# Varying a nanobody against a Sphingomonas PRC-barrel protein

The starting design was a 124-residue nanobody (VHH), modelled with all three of its CDR loops against a PRC-barrel domain-containing protein from Sphingomonas. Every structure and binding outcome described here was predicted by computer, and none was measured in an experiment.

Target sequence: MSDTPETNSLLVTARVDGLKVRSRDGDSLGQVQAFMVEKGSGRTLYAVLSLGGFLGMGKSYYPLPFELIAYDATGDDYVVTIDRRVLEGGPSWASNAPEFTQAYADRVSNYYGLSAARVDRVPLA

Starting binder sequence: QVQLQESGGGLVQAGGSLRLSCTTSGFTNGIYYLSWFRQAPGEEREFVGEILVGPGYTRYADSVKGRFTISRDNAKNTFYLQMNSLKTEDTAVYYCARGDITIRGYKPSDYGPWGQGTQVTVSS

Modelled complex:
């Protein structure tokens, strides 16, 4: 990454495998694909969920503020507070992950009624 | 110290409306459920509906969908249950409760703290 003050991202994406995601009602929704972690604190700010996928088709990826999921040790899975329909209406991608700029983070968090943390270095206005 | 207090119960004729309030105090910032349950005599508490604090999404039991609406006034630390088209089977003590986001399903034992309850009586 660039060493300049204009280095954009304060986040690192940690890809993961085998982390199941279920609805509050127990229905399988998909998996966690990655966590997006704040470099300075180590705090997880977003989870990227993968939903869909049939015969190698149709997976979509949904960034979700980490506040809206929780790990359940009893089931060894994640529980999502947001209904599938709400997730499917939100920011997502099928193949090309967007750059996670401050504008994109704001769009994601605002869709879910939350405010984004700072995810880019702020240049002088 | 987390506290909840219900109010607004009373006697109403079938087909009528009533609005319950639940005032909360001592809650920390965060994402959690604020939920309504009800209990008729001799029965277990049953889920009525809830709001997810933060995003504001609501969920309802099938028996009340389309008739009951939950809303929240952040400035007053109060959330409401607007009950329309009331039926005699809606007669119960109504409780509000907090639910952590890790809960699954709607089992009363997974919720707390609880309010003390408010009686709603629907006459025919």

Residues were numbered sequentially along each chain, without an antibody numbering scheme. In the starting model, target Arg24 sat on a loop surrounded by binder Tyr33, Glu50, Ile103, Gly105, Tyr106 and Tyr111. Binder Arg104, in CDR3, reached target Asp72 and Asp77, while CDR2 lay along the target from Thr81 to Val86 and CDR1 touched target Glu67. Each variant was made from the running best and compared with it.

## CDR3 at target Arg24

Under Ile103Ala, predicted affinity for the target fell sharply. The isoleucine, in CDR3, had rested against target Arg24, whereas the alanine variant could not be placed on the target with confidence. Arginine has a hydrocarbon stem beneath its charged tip, and alanine was probably too short to cover it.

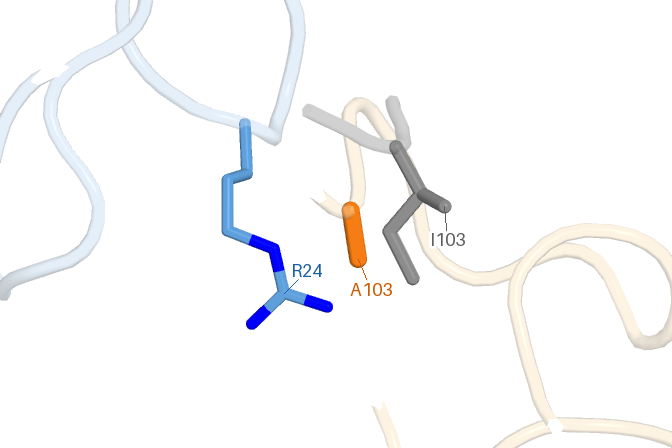
Ile103Ala beside target Arg24, with the old side chain in gray, the new one in orange and the target residue in blue. The close-ups each come from a single predicted structure, whose polar contacts are dashed; the discussion ignores those that don't recur across predictions.

Against the target, Gly105Asp made for a much weaker predicted binder than the starting design. This CDR3 glycine had hydrogen-bonded through its backbone to target Arg24, including to that residue's own backbone. With aspartate, no reliable arrangement of the complex emerged. Glycine allows close approach and unusual backbone angles, and a side chain may have interfered with either.

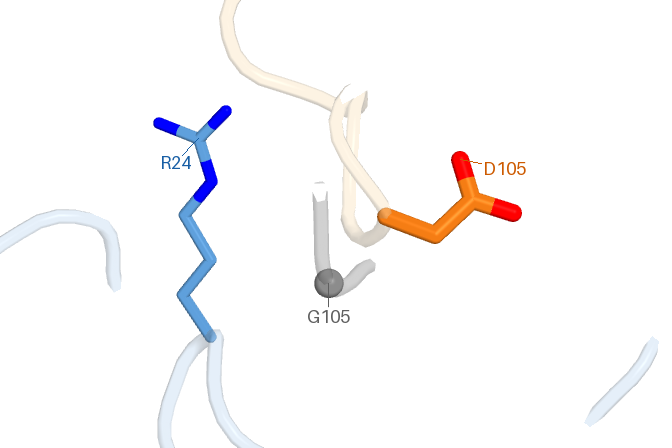
Gly105Asp in the binder, shown with target Arg24.

## The target surface around Thr81 and Ala70

Introducing Leu52Gly into the binder greatly decreased its computed affinity, so the starting design remained the running best. The CDR2 leucine had lain against target Thr81, and without it the binder's position became uncertain. Glycine offered no side chain to meet the threonine's methyl group, and it may also have loosened the loop.

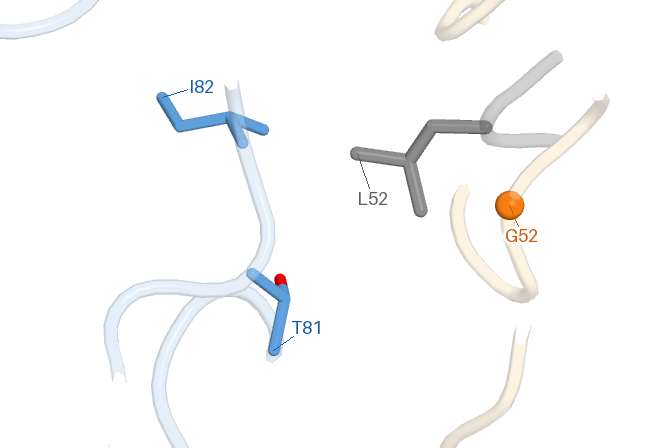
Leu52Gly in the binder, with target Thr81 and Ile82.

Under Thr102Ser, predicted affinity went up, and this variant became the running best. The CDR3 threonine had pressed against target Ala70, while serine only grazed target Ala70, Tyr71 and Val79. Elsewhere, binder Tyr57 gained a hydrogen bond to the backbone of target Tyr111. Serine keeps the hydroxyl but lacks threonine's methyl group, which may have let the binder settle more comfortably against the target's strands.

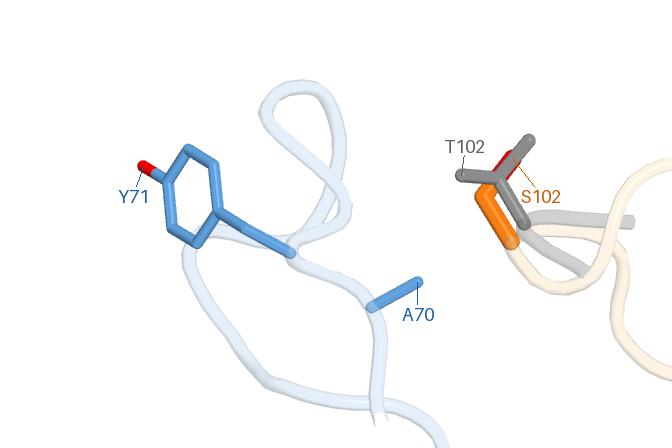
Thr102Ser in the binder, next to target Ala70 and Tyr71.

## The target loop at Asp25

Tyr106Phe made for a weaker predicted binder than the running best, which now carried Ser102. The CDR3 tyrosine had touched target Arg24 and Asp25 and hydrogen-bonded to the latter, but phenylalanine kept only the contact with Arg24. Binder Arg59 also shifted, gaining a salt bridge to target Asp25 while losing its packing against target Arg24 and its hydrogen bond to the backbone of target Thr81. Since the two rings differ only by a hydroxyl, that group's bond to Asp25 was probably worth keeping.

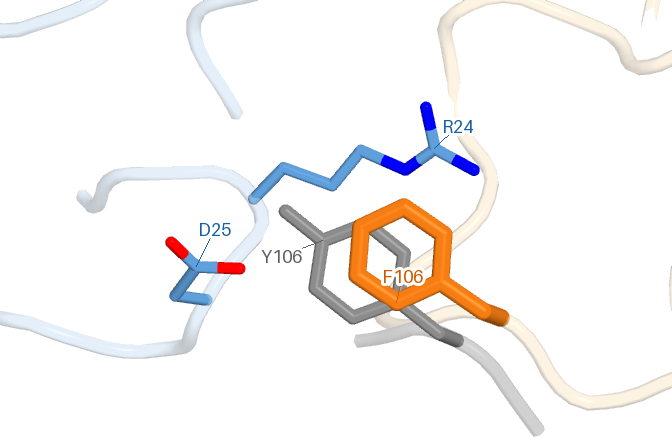
Tyr106Phe in the binder, with target Arg24 and Asp25.

## CDR2 and CDR1 at target Thr81 and Glu67

Introducing Leu52Gly, this time alongside Ser102, greatly decreased predicted affinity. The leucine had still been leaning on target Thr81, and its removal again left no dependable model of the complex. The same result in both backgrounds suggested that Ser102 had not eased the need for this side chain.

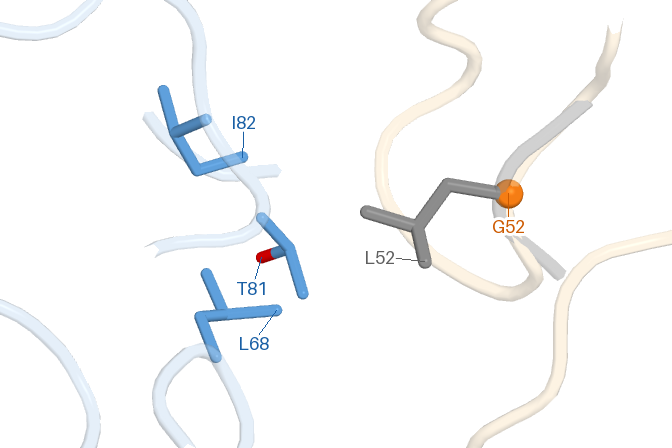
Leu52Gly laid onto the earlier design's pose, with target Leu68, Thr81 and Ile82.

Under Ile31Gly, computed affinity dropped steeply. In the running best, this CDR1 isoleucine sat against Glu67 on a target helix, but the glycine variant had no well-defined place on the target. A branched hydrocarbon can cover the nonpolar part of a glutamate, so the cost may have come from lost packing, a more flexible CDR1, or both.

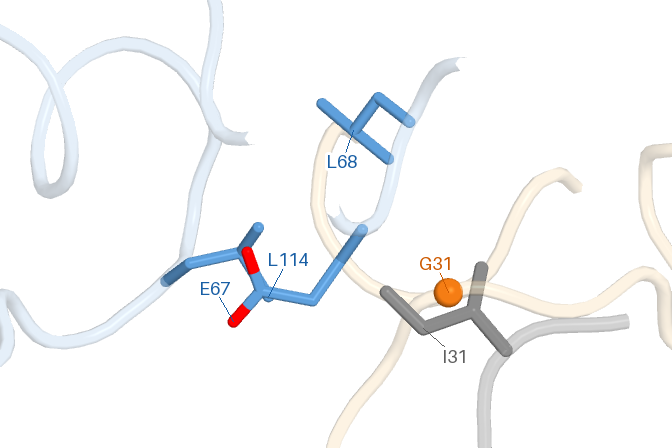
Ile31Gly in the binder, near target Glu67, Leu68 and Leu114.

## The target strands and their neighbouring loops

Against the target, Arg104Leu made for a worse binder in the prediction. The CDR3 arginine had formed salt bridges with target Asp72 and Asp77 and touched target Val79, although it lay close to the like charge of target Arg22. Leucine packed against target Arg22, Arg24 and Val79 but could form no salt bridges, and binder Tyr57 lost its hydrogen bond to target Tyr111. Pairing with the aspartates apparently mattered more than relieving the repulsion.

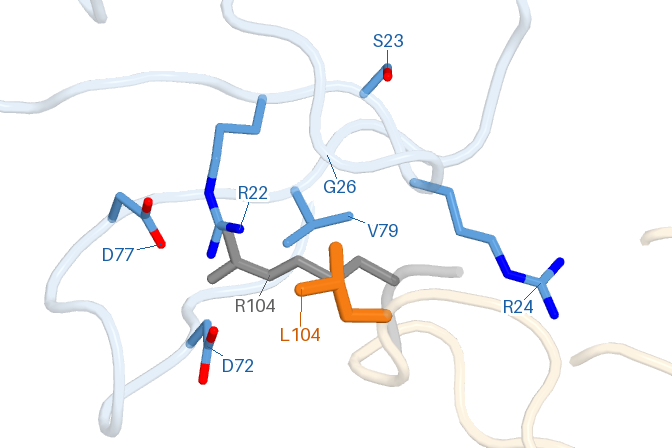
Arg104Leu among target residues including Arg22, Arg24, Asp72, Asp77 and Val79.

Introducing Tyr33Trp into CDR1 lowered the expected affinity by a wide margin. Tryptophan still lay against target Arg24 and Thr81, as tyrosine had, but the hydrogen bond to Arg24 was gone. So was the bond from binder Tyr57 to the backbone of target Tyr111. The larger ring probably could not stand in for the tyrosine hydroxyl, and it may have nudged the rest of the interface.

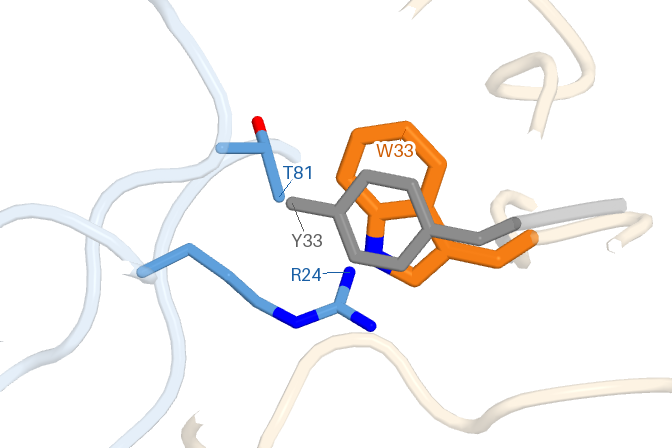
Tyr33Trp in the binder, with target Arg24 and Thr81.

Under Ser102Arg, modelled affinity fell far below that of the running best, so serine stayed. It had only brushed target Ala70, Tyr71 and Val79, and with arginine in its place the binder could not be docked convincingly. Together with the gain on going from threonine to serine, this suggested a site with little room. A light contact need not mean that there is space to fill.

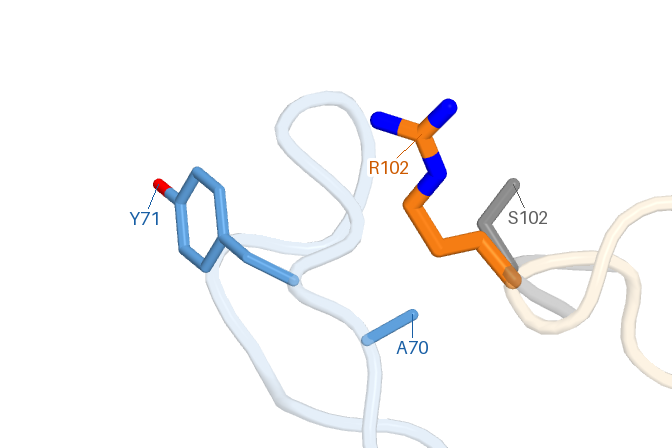
Ser102Arg laid onto the earlier design's pose, beside target Ala70 and Tyr71.

Arg104Lys made for a better predicted binder, and Lys104 joined Ser102 in the running best. Lysine kept the salt bridges to target Asp72 and Asp77 and the contact with target Val79. It remained near the positive charge of target Arg22, but now also packed against that residue and target Gly26. Read alongside the leucine variant, this suggested that the site favored a positive charge, and that lysine's slimmer tip fitted better than arginine's broad one.

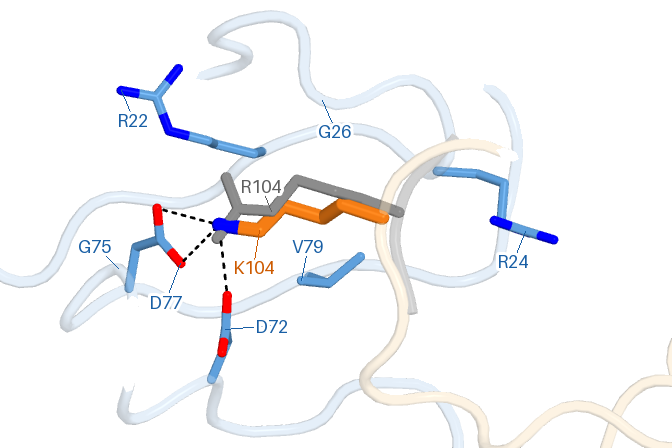
Arg104Lys among target residues including Arg22, Gly26, Asp72, Asp77 and Val79.

## Along CDR2 and CDR3

Introducing Val53Gly into the binder sharply reduced its predicted affinity. Neither valine nor glycine made a lasting contact with the target from this CDR2 position. Elsewhere, binder Ile31 gained a contact with target Leu114, and binder Lys104 lost its contact with target Gly26. These shifts did not explain so large a drop. One possibility is that the valine helped hold CDR2 in shape.

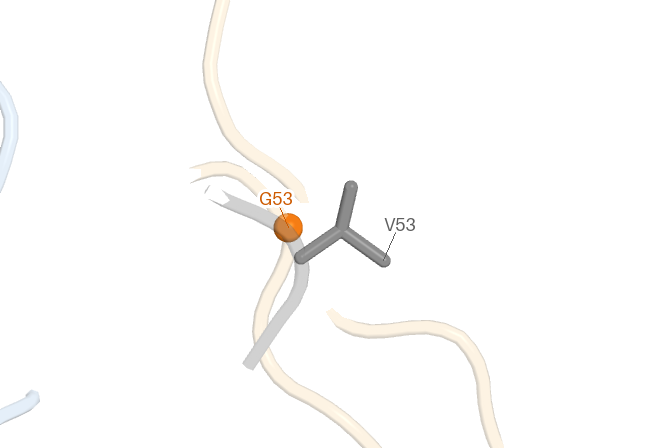
Val53Gly in the binder, with no target residue close enough to be drawn.

Under Ile103Glu, computed affinity went down steeply. Isoleucine had lain against target Arg24, and although glutamate could in principle pair with an arginine, the prediction settled on no trustworthy complex. Alanine had fared badly here too, so the likeliest reading was that this CDR3 position needed nonpolar bulk, which an opposite charge could not replace.

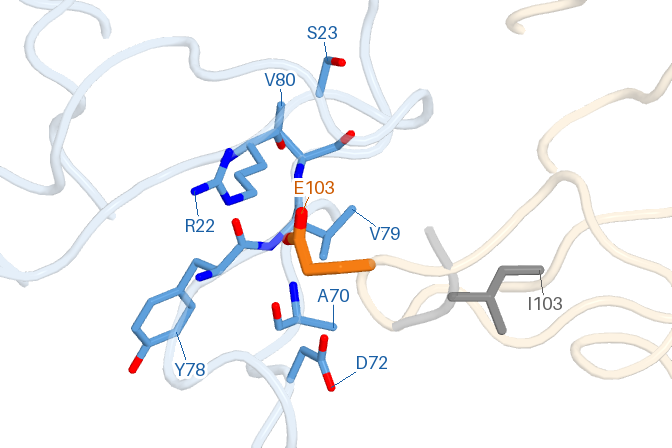
Ile103Glu laid onto the earlier design's pose, with target residues including Arg22, Ser23, Ala70, Asp72 and Val79.

Against the target, Tyr57Glu made for a far weaker predicted binder. The CDR2 tyrosine had covered target Ile82 and Val86 and hydrogen-bonded to the backbone of target Tyr111. Of these contacts, glutamate kept only Ile82. It bonded instead to the backbone of target Asp83, which brought their negative charges close together. Binder Arg59 lost its salt bridge to that aspartate, while binder Pro55 gained a contact with target Ile82. An acid was probably ill suited to a nonpolar patch bordered by another acid.

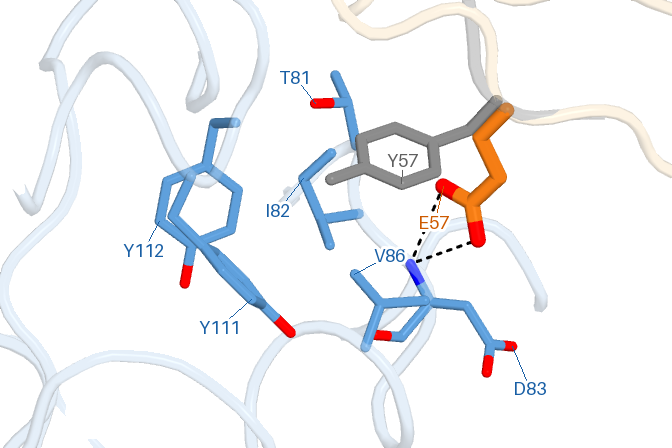
Tyr57Glu with target residues including Ile82, Asp83, Val86 and Tyr111.

Introducing Gly105Arg into CDR3 greatly decreased the expected affinity. Glycine's backbone had still been hydrogen-bonded to target Arg24, whereas the arginine variant's placement was unresolved. Repulsion from Arg24 may have contributed, but negatively charged aspartate had also been costly here. A need for glycine's small size or backbone freedom would account for both results.

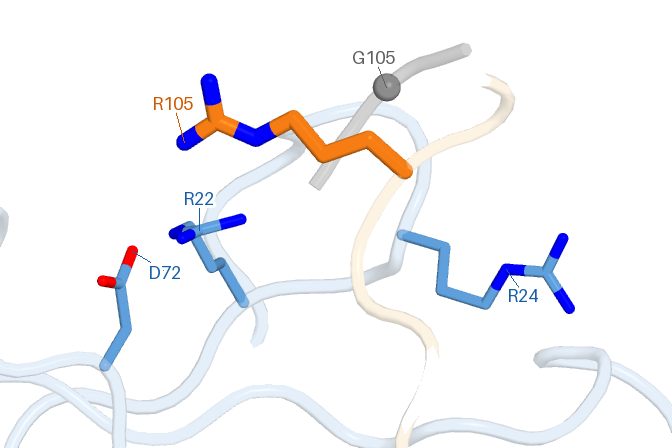
Gly105Arg in the binder, with target Arg22, Arg24 and Asp72.

## The whole interface

The best design overall carried Thr102Ser and Arg104Lys. It was predicted to bind far better than the starting design, although its interface was modelled with only moderate confidence.

Final binder sequence: QVQLQESGGGLVQAGGSLRLSCTTSGFTNGIYYLSWFRQAPGEEREFVGEILVGPGYTRYADSVKGRFTISRDNAKNTFYLQMNSLKTEDTAVYYCARGDISIKGYKPSDYGPWGQGTQVTVSS

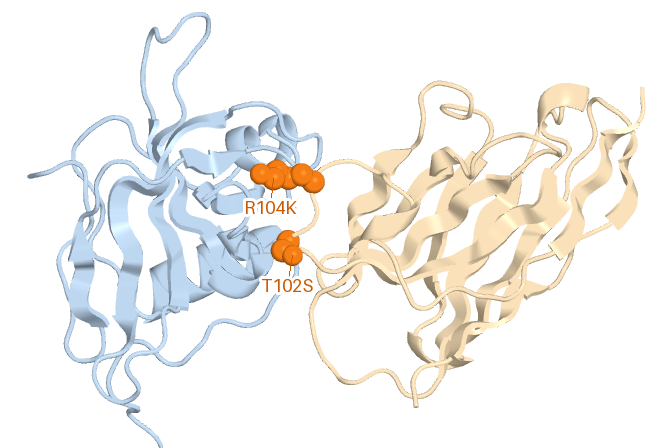
The whole final complex, with the target in pale blue, the binder in pale orange and the side chains changed by Thr102Ser and Arg104Lys as orange spheres.

The predictions favored a binder that enclosed target Arg24 with both polar and nonpolar groups. On the binder, that meant tyrosines able to hydrogen-bond at positions 33 and 106, a bulky hydrophobic side chain at 103 and glycine at 105. Binder Glu50 and Tyr111 also engaged Arg24, but they were never varied.

At the target's strands, the predictions favored a small side chain at binder position 102 and a positive one at 104, where lysine was the best partner tried for target Asp72 and Asp77. Further along, they favored binder Ile31 against target Glu67, binder Leu52 against target Thr81, and the ring of binder Tyr57 over target Ile82 and Val86.

The binder changes to avoid, on these predictions, were glycine at 31, 52 or 53, alanine at 103, an acid at 57 or 103, and a charged side chain of either sign at 105. The same went for arginine at 102, loss of the charge at 104, and aromatic replacements that gave up the tyrosine hydroxyl at 33 or 106.